# Position by position: a nanobody against a YchJ-like domain

The site poses a mixed chemical problem. Small and greasy side chains on the target's strands sit among acidic ones, so a binder must cover a nonpolar surface without leaving charges and polar groups badly matched. The target is a YchJ-like middle NTF2-like domain-containing protein from unclassified Gordonia; the sequence may be one domain of it. The binder is a nanobody, numbered sequentially along the chain, not by an antibody scheme.

Target sequence: MGNVMNTQQTYRCPCTSGLVFDDCCRPILTGHKRAVTAESLVRTRFCAHVVRDYDYLLQTWHPVTRPVTLDLPARRFWYWLDIDAVVGGGPQEDTGSVAYTAYRRDGQEHASISELAHLERYHGWWVYRSGEAMGD

Starting nanobody: QVQLVESGGGLVQAGGSLRLSCAASGSTFIMNVMGWYRQAPGKQRDFLAVITNRLKPFYADSVKGRFTISRDNAKNTAYLQMNSLKVEDTAVYYCAAAGPGRTELNYWGQGTQVTVSS

On the target, A85, V87 and L116 offer nonpolar surface, while D84, E39, E115 and E132 bring negative charge. In the starting model, binder F58 in CDR2 lies across D84, A99, S114, E115, L116 and M134. Binder T103 in CDR3 pairs backbone to backbone with target V86, and binder K56 hydrogen-bonds to target T101.

Everything here is computed: a model predicted the structures and also supplied the verdicts, and no assay was run. Each variant is compared with the running best, the most favorable design so far.

## Variant 1: positions 53 and 104

The edits were N to S at position 53 in CDR2 and E to R at position 104 in CDR3. The variant came out far ahead of the starting design in the prediction, and both edits were carried forward. Binder E104 had sat near target E39, two negative charges close together, while resting against V86. R104 kept the V86 contact and hydrogen-bonded to the backbone of G88. Removing the charge clash probably helped. Position 53 had no steady target contact before or after, and its share is unknown.

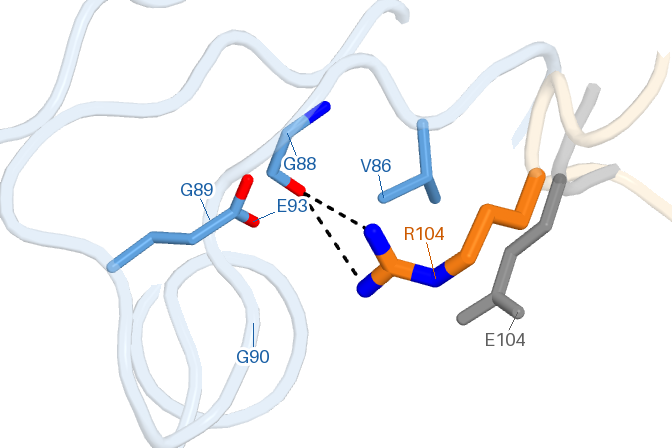
Close-up of E to R at position 104, with the old side chain gray, the new one orange and target residues including V86 and G88 blue. Only one of the repeated predictions is pictured each time, with dashes for its possible hydrogen bonds; the description keeps to bonds found in a majority of the models.

## Variant 2: positions 57 and 58

In CDR2, P became K at position 57 and F became Y at position 58. Computed binding was essentially unchanged, so the running best stayed. Y58 kept all of F58's packing and added hydrogen bonds to target D84, T101 and the backbone of Y100. Meanwhile, binder R54 lost its salt bridge with D84. The new polar contacts may have been offset by that loss. Position 57 made only slight contact with the target in either form.

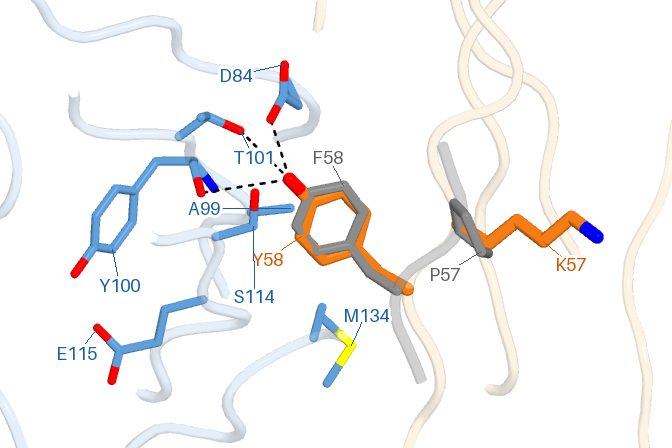
Close-up of F to Y at position 58 and P to K at position 57, near target D84, T101 and M134.

## Variant 3: position 56

Here the edit was K to R at position 56, in CDR2. The predicted effect was strongly negative, and the edit was dropped. K56 had hydrogen-bonded to target T101 and S114. R56 kept the T101 bond, packed on that residue and formed a salt bridge with D84, but lost S114; nearby, F58 no longer packed on E115. On paper the arginine gained about as much as it gave up, so the contacts do not explain so large a drop.

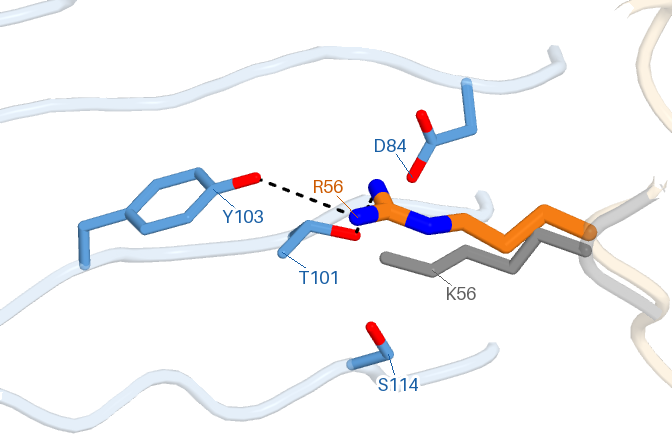
Close-up of K to R at position 56, near target D84, T101 and S114.

## Variant 4: positions 56 and 59

Two CDR2 edits were made together: K to L at position 56 and Y to V at position 59. This variant was predicted to bind far worse than the running best, which was kept. K56 had been hydrogen-bonding to target T101 and S114, whereas Y59 had only grazed L116, E132 and M134. With both changed, the model found no reliable placement for either residue. Leucine has no polar end to replace the lysine's, a plausible cause, though the two edits cannot be separated.

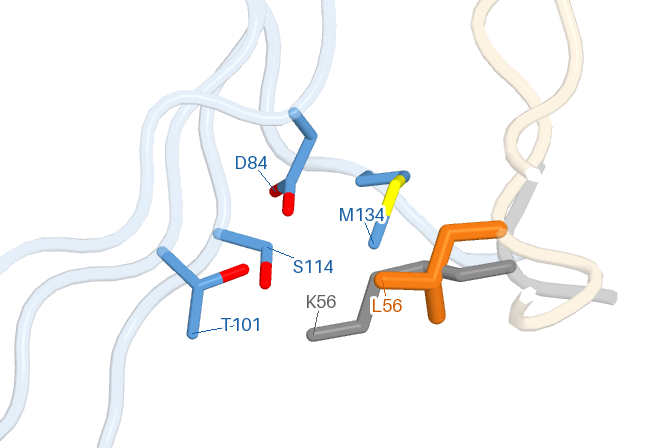
Close-up of K to L at position 56, near target D84, T101, S114 and M134.

## Variant 5: position 103

In CDR3, T was changed to W at position 103. It fell far behind in the prediction, and T103 stayed. The tryptophan preserved the backbone pairing with target V86, still packed on I83 and D84, and added packing on A85 and a hydrogen bond to the backbone of I83. Elsewhere, binder R54 lost its salt bridge with D84, and K64 its hydrogen bond to the backbone of A133. Perhaps the much larger side chain disturbed its surroundings, costing more than its own contacts returned.

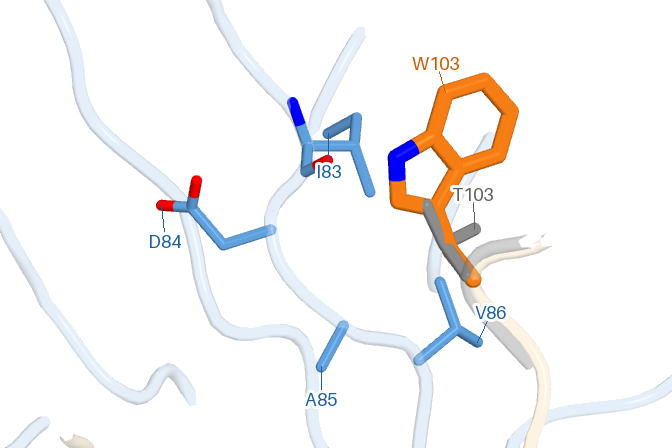
Close-up of T to W at position 103, near target I83, D84, A85 and V86.

## Variant 6: position 30

The edit was I to T at position 30, in CDR1. Computed binding went up, and T30 joined the running best. Neither the isoleucine nor the threonine made a steady contact with the target, and no other contact was seen to change. The interface therefore offers no explanation for this gain.

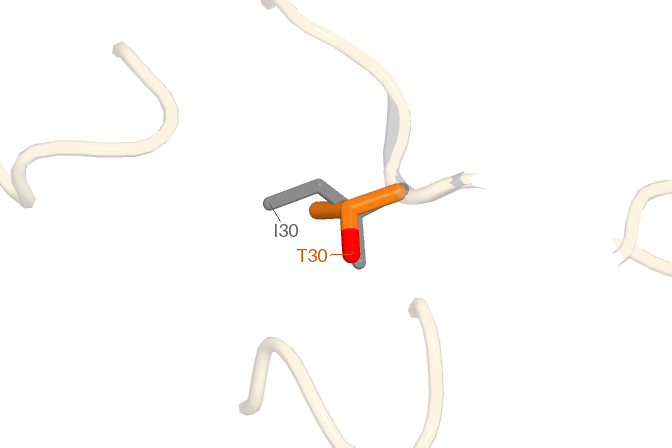
Close-up of I to T at position 30, where no target residue is close enough to be drawn.

## Variant 7: positions 104 and 105

Neighboring CDR3 residues changed together: R to Q at position 104 and L to M at position 105. The prediction put this variant far behind, so neither edit was kept. Q104 still rested on target V86 but lost the arginine's hydrogen bond to the backbone of G88. At position 105, the backbone pairing with V86 disappeared, and T103 stopped packing on D84. Losing that pairing may have loosened the loop, but which edit was responsible is unresolved.

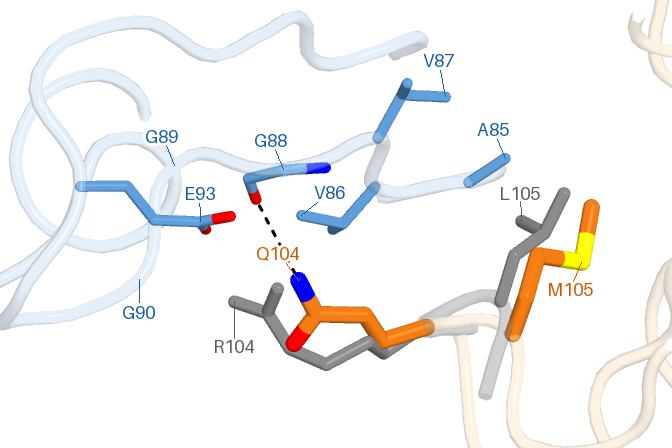
Close-up of R to Q at position 104 and L to M at position 105, near target V86, V87 and G88.

## Variant 8: positions 59, 103 and 105

Three edits were combined: Y to T at position 59 in CDR2, with T to E at position 103 and L to A at position 105 in CDR3. Computed binding went down sharply, and the running best was retained. Before the change, T103 packed on target D84, and both T103 and L105 paired through their backbones with V86. None of the three replacements could be placed with confidence. A glutamate beside D84 would bring like charges together, one likely problem among three untested separately.

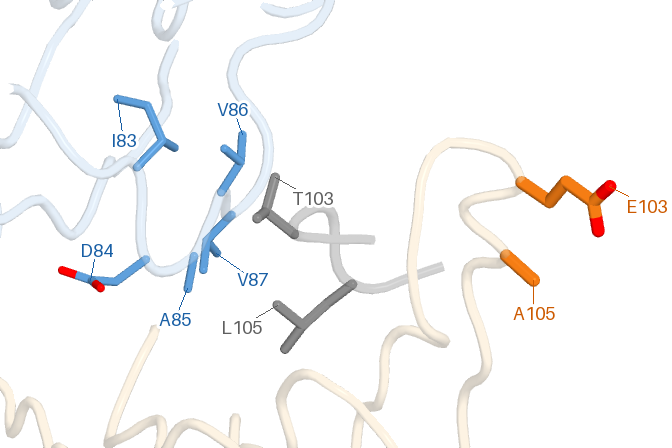
Close-up of T to E at position 103 and L to A at position 105, laid onto the earlier design's pose near target D84, A85 and V86.

## Variant 9: positions 58 and 104

This pair was F to I at position 58 in CDR2 and R to Y at position 104 in CDR3. It was predicted to bind far worse, and both edits were set aside. F58 had spanned target D84, A99, S114, E115, L116 and M134; R104 had touched V86 and hydrogen-bonded to the backbone of G88. The model gave no dependable position for either new side chain. Isoleucine lacks the broad aromatic ring that covered so many residues, which may matter, but the pair leaves the blame shared.

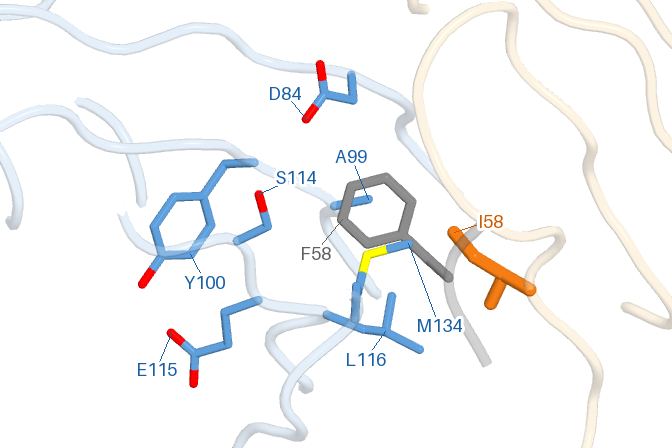
Close-up of F to I at position 58, near target D84, A99, L116 and M134.

## Variant 10: positions 33 and 57

The edits were V to A at position 33 in CDR1 and P to Q at position 57 in CDR2. Together they came out ahead in the prediction and were carried forward. A33 touched target A85 more lightly than V33 had, with a slight contact to D84, while position 57 still only brushed M134. Binder K56 lost its hydrogen bond to S114, and T103 its packing on D84. The listed contacts thinned out, if anything, so they do not account for the improvement.

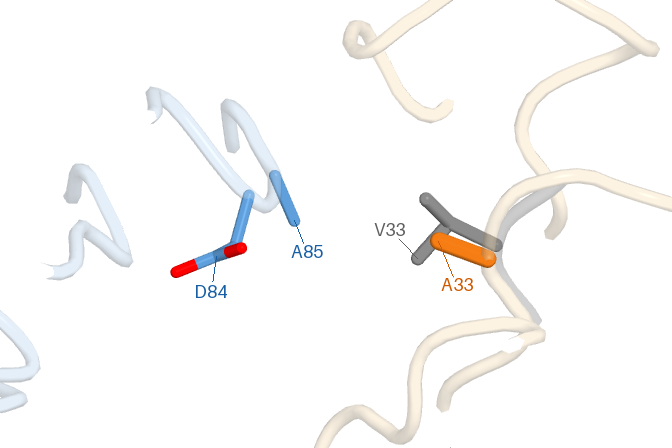
Close-up of V to A at position 33, near target D84 and A85.

## Variant 11: positions 52, 57 and 104

Three edits arrived together: T to V at position 52 and Q to Y at position 57, both in CDR2, and R to Y at position 104 in CDR3. The predicted effect was positive, and all three entered the running best. V52 packed on target D84 as T52 had. Y57 packed on G135 and D136, and its backbone paired with that of G135. Y104 gave up the G88 bond but hydrogen-bonded to E39 and packed on it and V86. Binder F47 moved from V87 to H118, V50 from A85 to L116, and K56 gained packing on D84 as F58 lost it. The tyrosines' added contacts are a reasonable explanation, without isolating either one.

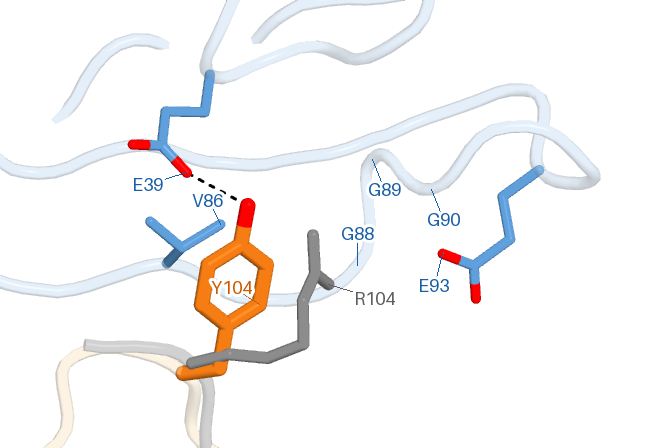
Close-up of R to Y at position 104, near target E39, V86 and G88.

## Variant 12: position 104

A single CDR3 edit changed Y to I at position 104. It came out behind the running best, a plain loss, and Y104 was kept. I104 still packed on target V86, but the hydrogen bond to E39 and the packing against it were gone. Isoleucine is nonpolar and cannot hydrogen-bond through its side chain, which probably explains the drop.

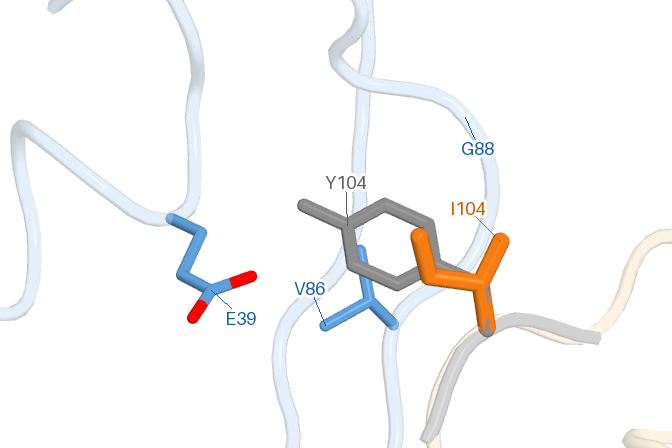
Close-up of Y to I at position 104, near target E39, V86 and G88.

## Variant 13: position 55

The edit was L to M at position 55, in CDR2. There was no meaningful shift in the prediction, and the running best kept its leucine. Both side chains merely skimmed target M134. Two nearby contacts dropped out, V50 with L116 and Y59 with D136, with no visible effect on the verdict. Swapping one flexible nonpolar side chain for another probably changes little at such a lightly used position.

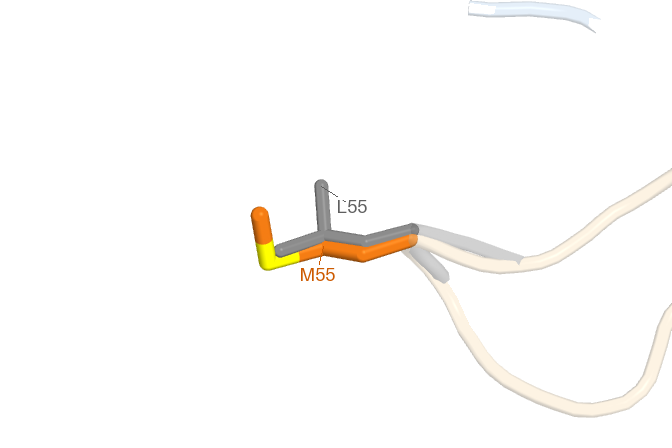
Close-up of L to M at position 55, where no target residue is close enough to be drawn.

## Variant 14: positions 58 and 105

F was changed to L at position 58 in CDR2, and L to I at position 105 in CDR3. Computed binding fell a long way, leaving the running best in place. F58 had packed on target A99, S114, E115, L116, A133 and M134. L105 had packed on A85 and V87 while its backbone paired with V86. Neither replacement settled into a trustworthy position. The loss of the aromatic ring may have contributed, but position 105 changed too.

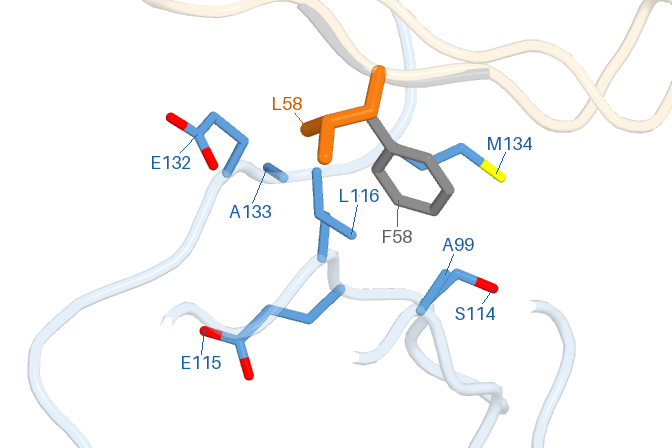
Close-up of F to L at position 58, laid onto the earlier design's pose near target A99, L116 and M134.

## Variant 15: positions 55 and 56

Two adjacent CDR2 residues changed: L to M at position 55 and K to W at position 56. The variant was predicted to bind far worse, and neither edit was adopted. K56 had formed a salt bridge with target D84, hydrogen-bonded to T101 and packed on D84 and M134. The model could not place either new residue reliably. Since L to M alone had been neutral, the tryptophan is the likelier cause; it lacks the positive charge that had faced D84.

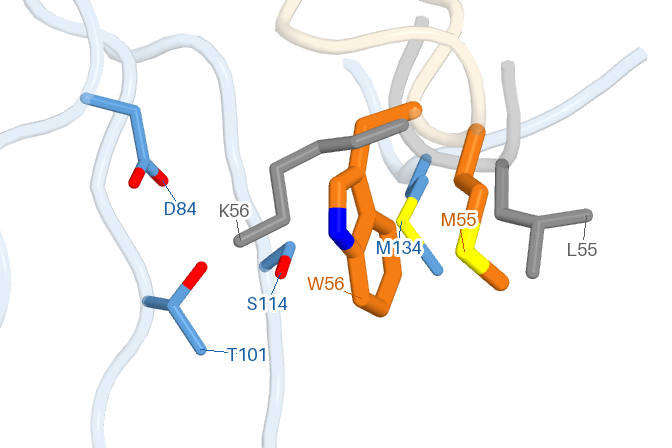
Close-up of K to W at position 56 and L to M at position 55, laid onto the earlier design's pose near target D84, T101 and M134.

## Variant 16: positions 58 and 104

The edits were F to I at position 58 in CDR2 and Y to N at position 104 in CDR3. This combination came out far behind in the prediction and was rejected. I58 still packed on target A99, E115, L116 and M134, but lost S114 and A133. N104 kept V86 but lost both contacts with E39. Binder F47 also let go of H118, V50 of L116, and K56 of its hydrogen bond to T101. Smaller side chains at both positions probably left the surface less well covered.

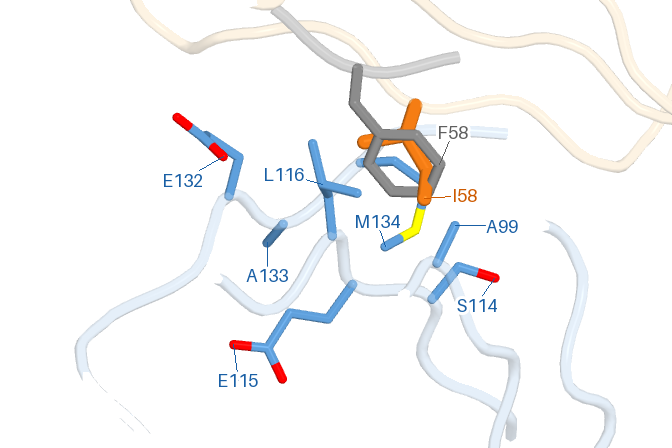
Close-up of F to I at position 58, near target S114, L116, A133 and M134.

## Variant 17: positions 56, 57 and 58

Three consecutive CDR2 residues changed: K to F at position 56, Y to F at position 57, and F to Y at position 58. Computed binding dropped heavily, and the running best was unchanged. The originals had provided K56's salt bridge with target D84, Y57's contacts with G135 and D136, and F58's broad packing. None of the new residues had a confident placement. Losing the lysine's charge beside D84 is a likely factor, though three simultaneous edits prevent a firm assignment.

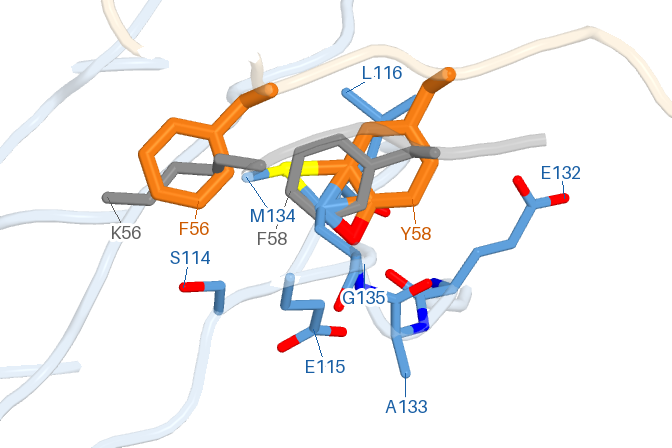
Close-up of F to Y at position 58 and K to F at position 56, near target S114, L116, M134 and G135.

## Variant 18: positions 56, 58 and 59

Again in CDR2, K became W at position 56, F became L at position 58, and Y became G at position 59. The prediction placed the variant far below the running best, and none of the edits was kept. K56 had bonded to target D84 and T101, F58 had covered the strand surface, and Y59 had packed on D136. All three replacements lacked a reliable pose. Charge, aromatic surface and side-chain bulk were removed at once, so their separate costs cannot be read.

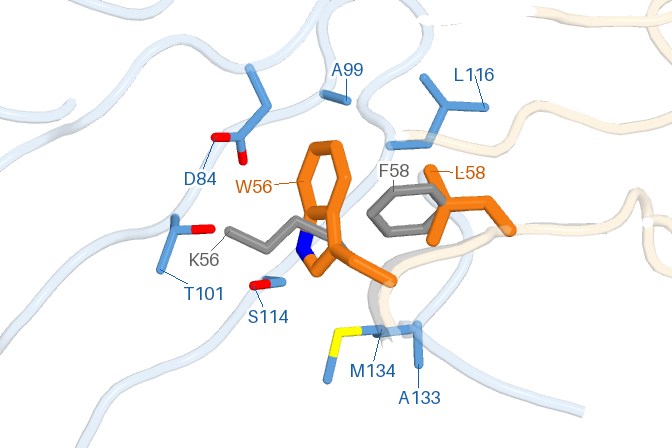
Close-up of K to W at position 56 and F to L at position 58, laid onto the earlier design's pose near target D84, T101, L116 and M134.

## The resulting design

The best design overall was the running best set by variant 11. Relative to the start, it carries T30, A33, V52, S53, Y57 and Y104, and it is predicted to bind far better.

Final nanobody: QVQLVESGGGLVQAGGSLRLSCAASGSTFTMNAMGWYRQAPGKQRDFLAVIVSRLKYFYADSVKGRFTISRDNAKNTAYLQMNSLKVEDTAVYYCAAAGPGRTYLNYWGQGTQVTVSS

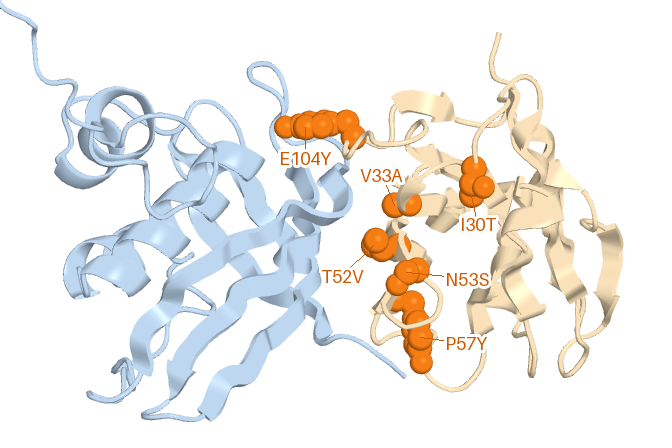
The whole final complex, with the target pale blue, the binder pale orange and the side chains that differ from the start shown as orange spheres.

## What this target wants from a binder

The predictions favor a lysine at binder position 56, where it can meet target D84 and T101. Arginine alone was much worse, and every variant with leucine, tryptophan or phenylalanine there also fell far behind, though those came with other edits.

Position 58 favors a broad aromatic side chain over target A99, S114, L116 and M134. Tyrosine was neutral in one pairing, while isoleucine and leucine appeared only in combinations that did much worse.

At position 104, near target E39 and V86, the predictions favor tyrosine, which can both pack and hydrogen-bond. The direct swap to isoleucine was worse. Arginine was part of an early gain, and a negative charge beside E39 is best avoided.

Position 103 favors a small threonine whose backbone pairs with target V86; tryptophan was much worse. Leucine at position 105 is worth keeping, but its replacements were never tested alone. Tyrosine at position 57 reaches G135 and D136 and belonged to a successful set, so its own value remains likely, not proven.

Not every gain came from contact: threonine at position 30 helped the prediction without touching the target. Counting contacts alone would have missed it, and would have misjudged arginine at position 56 and tryptophan at position 103.